The nanobody covers a patch of a YCII-related domain-containing protein from Mucor where a helical surface meets the edge of a β-strand. The helical part mixes acidic, hydrophobic and basic side chains, and the strand offers backbone groups for hydrogen bonding.

Target sequence: MTDKHHFMVVLHDYTDSGALDRRLSVRDKHLQGALKAESEGNLLVGGAILDNHESSKMKGSVLLLAAKSIEEIDDMIIQDPYYKAKVWEKWEVYPIKW

Starting nanobody (VHH): QVQLQESGGGLVQAGGSLRLSCAASGSTSNIIYMGWYRQAPGKEREFVAGINSRDNPDYADSVKGRFTISRDNDTVYLQMNSLKPEDTAVYYCAAVAPSRESPRTRHDYWGQGTQVTVSS

Predicted complex (target, then binder):
Amino acid sequence: MTDKHHFMVVLHDYTDSGALDRRLSVRDKHLQGALKAESEGNLLVGGAILDNHESSKMKGSVLLLAAKSIEEIDDMIIQDPYYKAKVWEKWEVYPIKW
Amino acid sequence: QVQLQESGGGLVQAGGSLRLSCAASGSTSNIIYMGWYRQAPGKEREFVAGINSRDNPDYADSVKGRFTISRDNDTVYLQMNSLKPEDTAVYYCAAVAPSRESPRTRHDYWGQGTQVTVSS
Repeated sequence: MTDKHHFMVVLHDYTDSGALDRRLSVRDKHLQGALKAESEGNLLVGGAILDNHESSKMKGSVLLLAAKSIEEIDDMIIQDPYYKAKVWEKWEVYPIKW
Repeated sequence: QVQLQESGGGLVQAGGSLRLSCAASGSTSNIIYMGWYRQAPGKEREFVAGINSRDNPDYADSVKGRFTISRDNDTVYLQMNSLKPEDTAVYYCAAVAPSRESPRTRHDYWGQGTQVTVSS
């Protein structure tokens, strides 16, 4: 049987002074891709990581994804506008049971 | 750890061609993605082209049809044709690979950059 697995991905933004502006500049493209992935069952939950709830400055992303392998997760990330615009600097992949 | 060394930059007249190379060394068997970014003075570093471990390429709109990315083992090439003065920039090689200390973590690695200057 072809089974997809669930993964939690924690993504960390670059910390240079231009990183948030880059995130905002491509956010619409990113959200369009996220809506498509959600409609296809590949993105279950997505959200921004904040510095805190008072200032609410975005510094990363958390994604719950369905994929056949970690290689597919990495492919999804490198194709994202946030990766291409160097919003995301690094990410951690955790296999999970949902 | 991955180390990246660019070569092939230089001065060329508009309409000319250059071929950039980026040789990866170190823990190269786990490289997920390699590519090229460029930065003109006073501008943000911008995506140019990338290629994943299965040789699937991707290009910025501004270079489609003029630039070709390819990979041979641990070396990535950027063939730049029909160069324009606006292509003048420092070109950086980038790679994504698992970190040595945490194999769950994917991290960017960058080269030192190579200057491309296109004169009119």

Both chains are numbered sequentially, without an antibody numbering scheme. All structures and binding outcomes here come from computer prediction rather than experiment.

At the start, the binder's CDR3 runs along target strand residues K90 to Y94. CDR1 rests against target D74, I78 and Y83, CDR2 forms salt bridges with target D75 and K84, and framework residues reach target Y14, K84 and K86. Each mutant is built on, and compared with, the best design so far, the incumbent.

## Mutant 1: D58Q

D58Q, in CDR2, is disfavored by the calculation. The aspartate forms a salt bridge with target K84, whereas the neutral glutamine only grazes target I78, Q79 and K84. Losing the charge pair is the likely cost, and the starting design remains the incumbent.

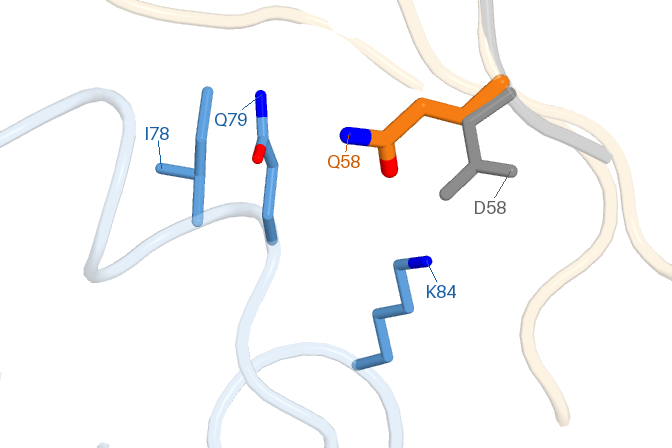
D58Q near target I78, Q79 and K84, with the old side chain in gray, the new one in orange and target residues in blue. Only one of the repeated predictions is pictured each time, with dashes for its possible hydrogen bonds; only those that persist from model to model count as bonds in the text.

## Mutant 2: D108T

The calculation favors D108T, in CDR3. The aspartate hydrogen-bonds to target Y14 and Y83 and pairs with target K86. Threonine keeps the Y83 bond, gives up the others and bonds to the backbone of target E89.

A small neutral hydroxyl may suit the start of this strand better than a carboxylate, which is costly to strip of water. That appears to outweigh both the lost salt bridge and binder R45 now lying near the like-charged target K86. D108T is carried forward.

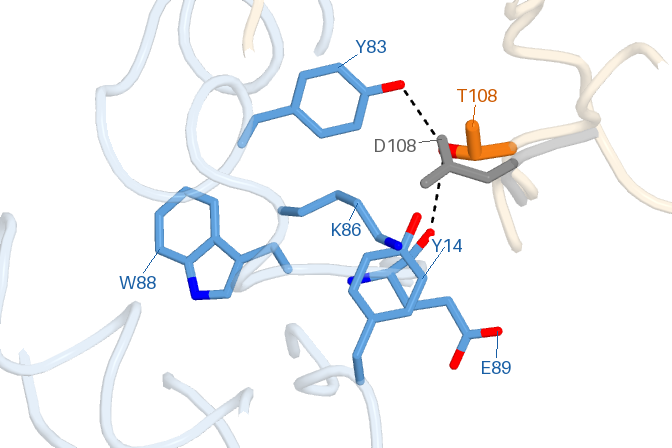
D108T with target Y14, Y83, K86, W88 and E89.

## Mutant 3: N52T and R106S

N52T in CDR2 and R106S in CDR3 are together favored by the calculation. Binder position 52 exchanges a hydrogen bond to target D75 for a glancing contact with target I78. At binder position 106, serine replaces the salt bridge to target D74 with a hydrogen bond and keeps the backbone pairing with target W91.

Nearby, binder P103 settles against target E92 and Y94, while binder R104 meets target I70 and pairs with target D74. The smaller serine may make room for this arrangement, but neither edit is tested alone. Both join the incumbent.

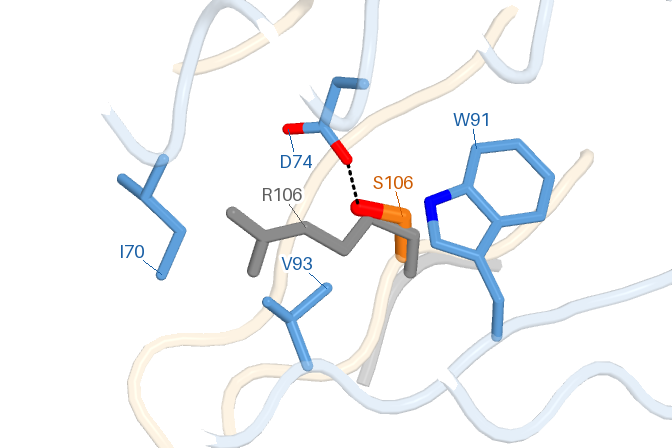
R106S with target I70, D74, W91 and V93.

## Mutant 4: V96I

V96I, at the base of CDR3, is strongly disfavored. Valine sits against target Y83 and W91; isoleucine contacts Y83 and I78 instead. Binder T108 loses its bonds to the target E89 backbone, and binder W110 its bond to target Y14. Even one extra carbon seems to disturb the fit here, so valine stays.

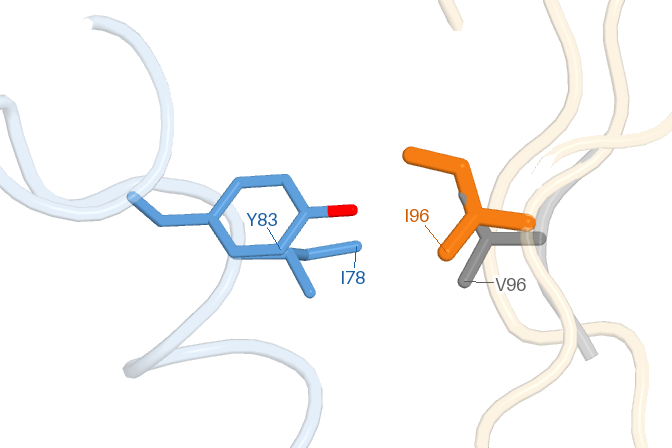
V96I with target I78 and Y83, the old binder laid onto the new pose.

## Mutant 5: R104Y and S106R

The calculation disfavors R104Y combined with S106R, both in CDR3. Tyrosine keeps the backbone pairing with target V93 and lies against V93 and P95, but lacks the arginine's contacts with target I70 and D74. Binder R106 takes over the D74 salt bridge, while binder P103 leaves target E92 and Y94. Supplying that bridge from another position apparently does not compensate, and the incumbent stands.

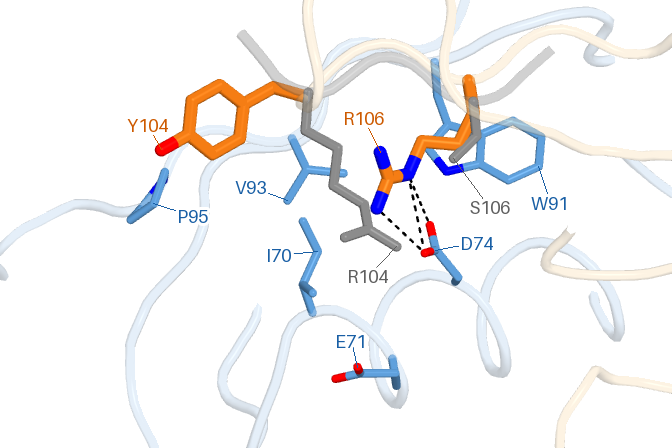
R104Y and S106R with target I70, E71, D74, W91, V93 and P95.

## Mutant 6: S99N and R104Y

S99N with R104Y, another CDR3 pair, is disfavored. Binder position 99 has no lasting target contact before or after. The tyrosine reaches target I70 and V93 and hydrogen-bonds to target D74, but cannot form a salt bridge. The missing charge is a plausible cause, though S99N could affect the loop's shape. Neither edit is kept.

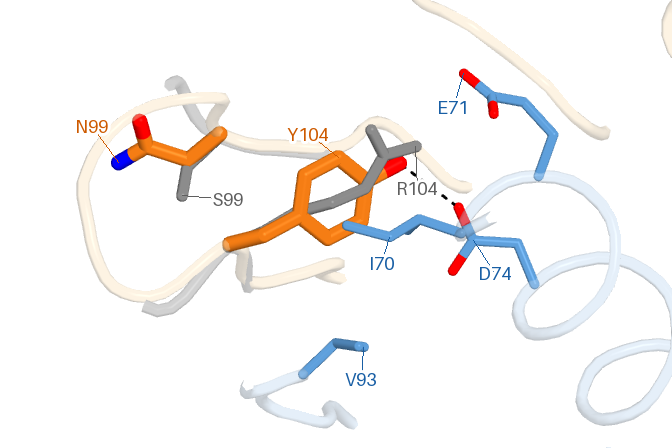
R104Y and S99N with target I70, E71, D74 and V93.

## Mutant 7: S106R and T108N

Pairing S106R with T108N in CDR3 is disfavored by the calculation. Arginine again bridges to target D74. Asparagine keeps the bond to target Y83 and the backbone pairing with target E89, but loses threonine's additional bond to that backbone. Binder P103 comes away from target E92 and Y94, and binder R104 from target I70. Either edit could be responsible, and both are dropped.

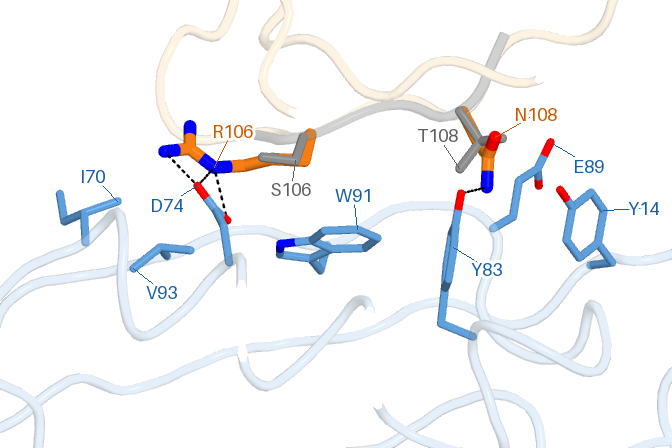
S106R and T108N with target Y14, I70, D74, Y83, E89, W91 and V93.

## Mutant 8: I32R and T105N

I32R in CDR1 with T105N in CDR3 is heavily disfavored. Isoleucine rests against target D74; arginine forms a salt bridge with it and also touches target E71. Binder position 105 contacts target E92 either way. However, binder R104 loses its own D74 bridge and binder P103 leaves the strand. The arginines may be competing for one carboxylate, though T105N could contribute. The incumbent holds.

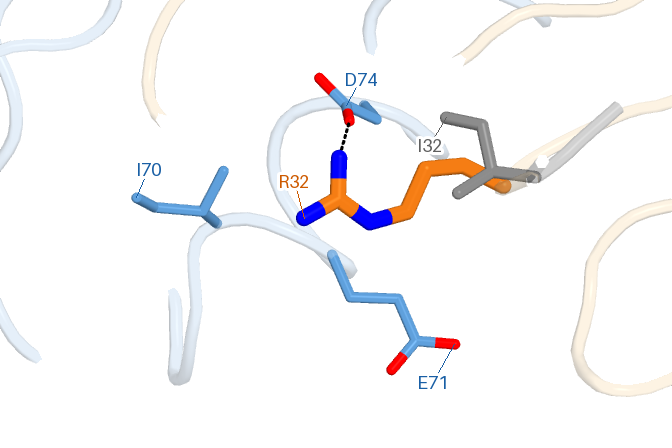
I32R with target I70, E71 and D74.

## Mutant 9: N56I

N56I, in CDR2, leaves the calculation essentially indifferent. Neither side chain makes a persistent target contact, which probably explains why swapping polar for hydrophobic matters so little. Binder F47 regains a contact with target K84 without evident benefit, and the edit is not adopted.

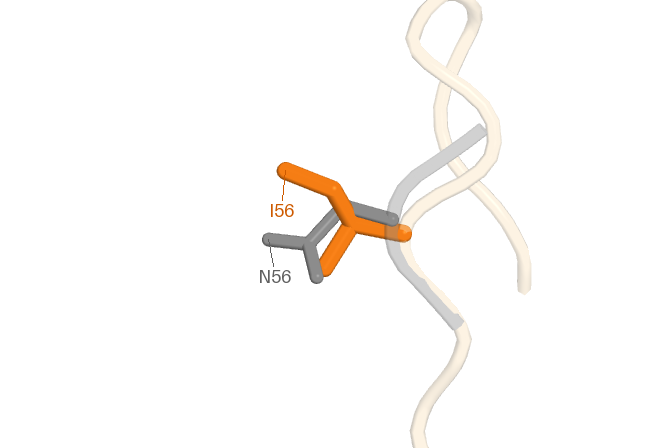
N56I, with no target residue close enough to be drawn.

## Mutant 10: Y33G

The calculation strongly disfavors Y33G, in CDR1. The tyrosine ring lies against target I78 and Y83, while glycine scarcely reaches I78. Binder T52 picks up contact with I78, but binder P103 and R104 lose packing contacts. Removing the ring probably leaves a hydrophobic patch poorly covered and may loosen CDR1, so tyrosine stays.

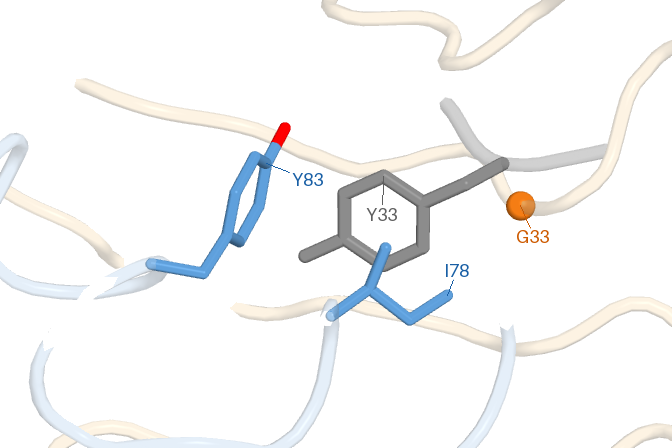
Y33G with target I78 and Y83.

## Mutant 11: R54K and S106Y

R54K in CDR2 plus S106Y in CDR3 is strongly disfavored. In the incumbent, binder R54 pairs with target D75 and binder S106 bonds to target D74 and W91. The mutant has no reliably predicted binding mode, so new contacts cannot be assigned. Tyrosine might crowd the serine's site, or lysine might substitute poorly for arginine. Neither is carried forward.

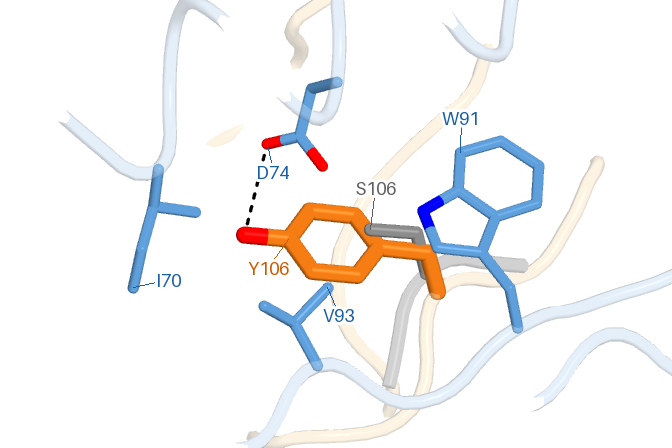
S106Y with target I70, D74, W91 and V93.

## Mutant 12: P103E

P103E, in CDR3, is disfavored by a wide margin. Proline nestles against target E92 and Y94, whereas glutamate finds no stable partner. Binder R104 also loses target I70 and its salt bridge to target D74. Repulsion from E92 and the loss of proline's rigidity could both contribute. Proline is retained.

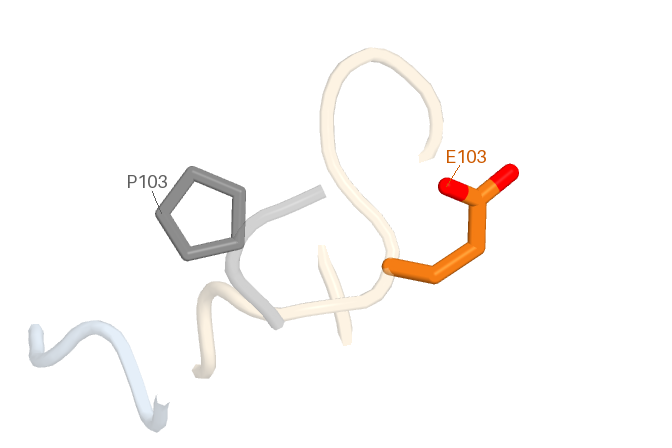
P103E, the old binder laid onto the new pose, with no target residue close enough to be drawn.

## Mutant 13: V96I and T105Y

The calculation heavily disfavors V96I with T105Y, both in CDR3. Isoleucine keeps target Y83 and W91 and adds I78, and tyrosine spreads from target E92 onto K90 and W91. These broader contacts do not explain the result. Since V96I is strongly disfavored alone, little can be concluded about T105Y. The incumbent is unchanged.

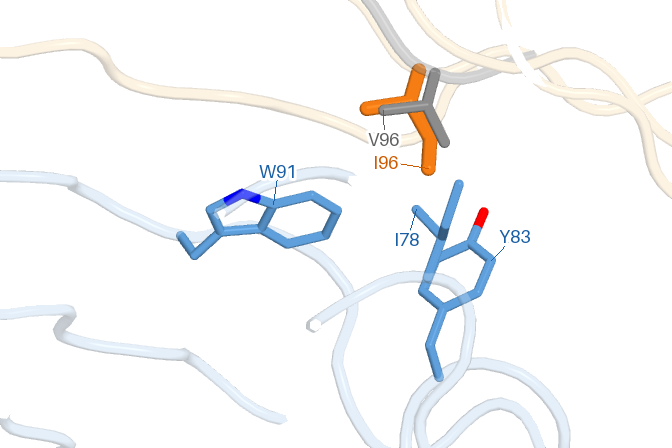
V96I with target I78, Y83 and W91.

## Mutant 14: I32T

I32T, in CDR1, is strongly disfavored. Threonine keeps isoleucine's contact with target D74 and adds a hydrogen bond to it, but binder T108 loses its bonds to the target E89 backbone. The smaller, polar side chain may seat the binder differently, at a cost across the interface. Isoleucine stays.

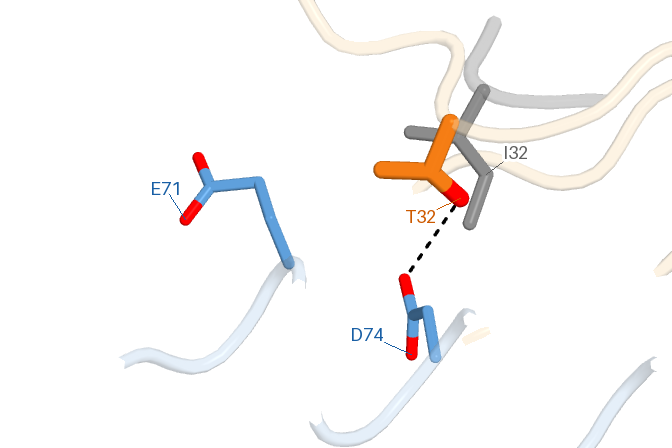
I32T with target E71 and D74.

## Mutant 15: T52P

With T52P, in CDR2, the calculation shows no clear preference. Proline makes fuller contact with target I78 than threonine does, and binder D55 gains a hydrogen bond to target Q79. These additions bring no evident advantage, suggesting some tolerance at this position. The incumbent keeps threonine.

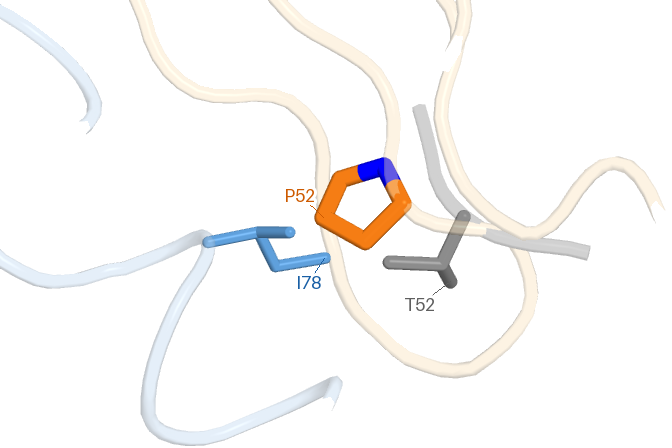
T52P with target I78.

## Mutant 16: I32N

The calculation comes down hard against I32N, in CDR1. Asparagine replaces isoleucine's packing against target D74 with a hydrogen bond. Binder T108 again detaches from the target E89 backbone, and binder Y37 loses its bond to the target K84 backbone. As with threonine, a polar partner for D74 seems a poor substitute for isoleucine's nonpolar shape. The edit is discarded.

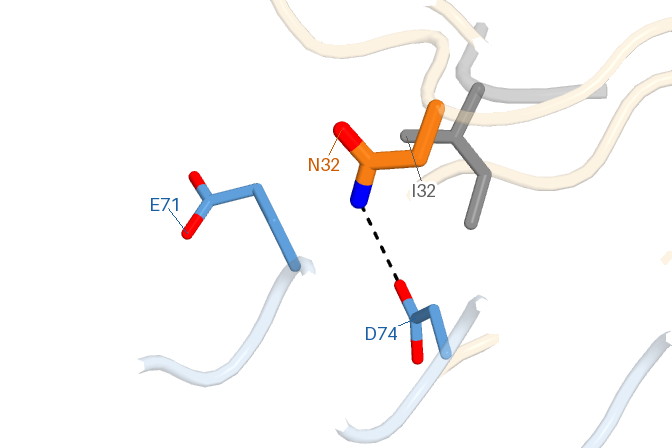
I32N with target E71 and D74.

## Mutant 17: P103T and R104Y

P103T and R104Y, neighbors in CDR3, are strongly disfavored together. Threonine keeps target Y94 and gains a backbone bond to target V93, but loses target E92. Tyrosine touches target I70 and P95 and retains its V93 pairing, without the D74 salt bridge. The added bond presumably cannot offset the lost rigidity, charge or both, and the incumbent stands.

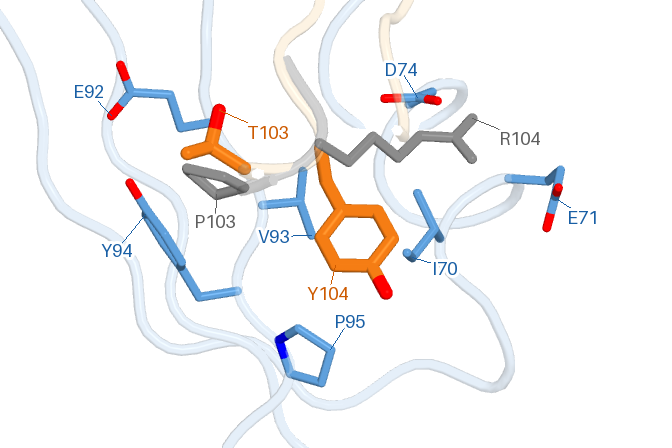
R104Y and P103T with target I70, E71, D74, E92, V93, Y94 and P95.

## Mutant 18: R104E and S106V

The calculation strongly disfavors R104E with S106V, both in CDR3, and yields no trustworthy complex to inspect. The original side chains both bond to target D74. Glutamate would be expected to repel it, and valine has no hydroxyl to offer, though their separate effects are unknown. Neither edit is kept.

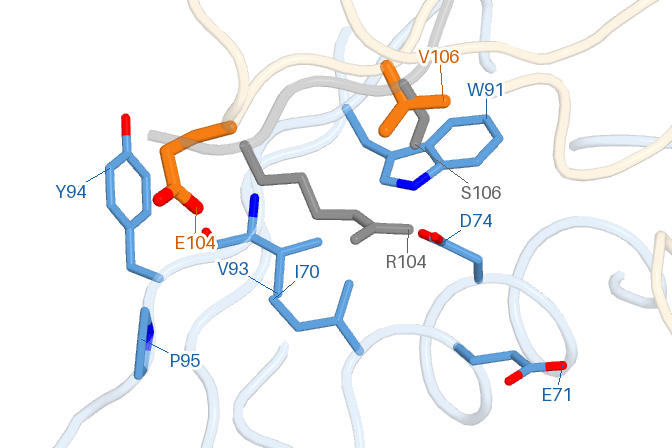
R104E and S106V with target I70, E71, D74, W91, V93, Y94 and P95.

## Mutant 19: R54S and S106L

R54S in CDR2 with S106L in CDR3 is disfavored. Binder position 54 loses its salt bridge to target D75 and any lasting contact. Leucine preserves the backbone pairing with target W91 and touches target D74, but cannot hydrogen-bond to its carboxylate. Leaving either aspartate with less polar support could explain the outcome, and the incumbent remains.

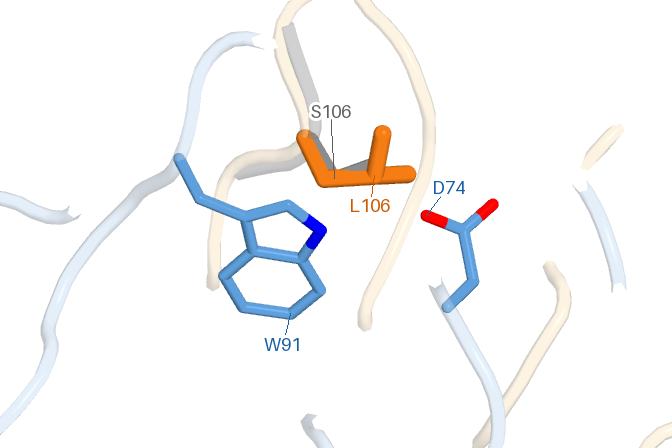
S106L with target D74 and W91.

## What this target wants

The best design overall carries N52T, R106S and D108T. It is favored over the start by the calculation, and its interface is predicted with confidence.

Final nanobody: QVQLQESGGGLVQAGGSLRLSCAASGSTSNIIYMGWYRQAPGKEREFVAGITSRDNPDYADSVKGRFTISRDNDTVYLQMNSLKPEDTAVYYCAAVAPSRESPRTSHTYWGQGTQVTVSS

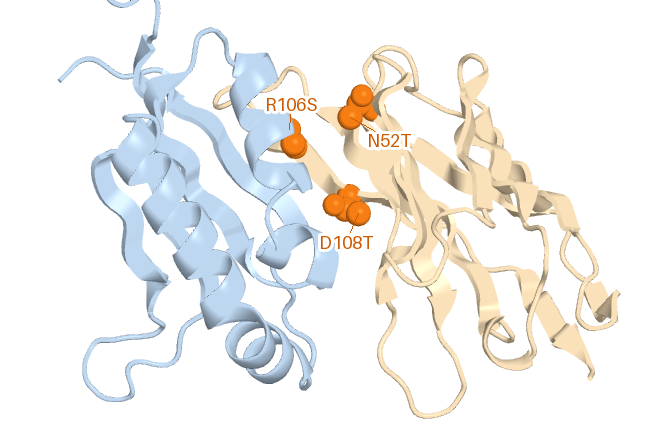
The final complex, with the target in pale blue, the binder in pale orange and side chains that differ from the start as orange spheres.

The predictions favor a CDR3 that pairs with the target's strand, with binder R104, S106 and T108 bonding to the backbones of target V93, W91 and E89, respectively. They prefer threonine to aspartate at binder position 108 and proline at 103. Arginine at 104 and a small hydroxyl at 106 suit target D74, although the evidence for both comes from paired edits.

Against the helical surface, the predictions favor nonpolar isoleucine at binder position 32, an aromatic ring at 33 over target I78 and Y83, and compact valine at 96. Opposite charges complete the interface: binder D58 with target K84 and, less directly tested, binder R54 with target D75. Binder Y37, E44 and W110 add framework contacts but are never varied. Binder positions 52 and 56 tolerate the changes tried.

The changes to avoid, by these predictions, are polar residues at binder position 32, removing the ring at 33, extra bulk at 96, an acid at 103 and neutralizing 58. A new local hydrogen bond or salt bridge is no assurance of better predicted binding, especially when CDR3 loses contact with the strand.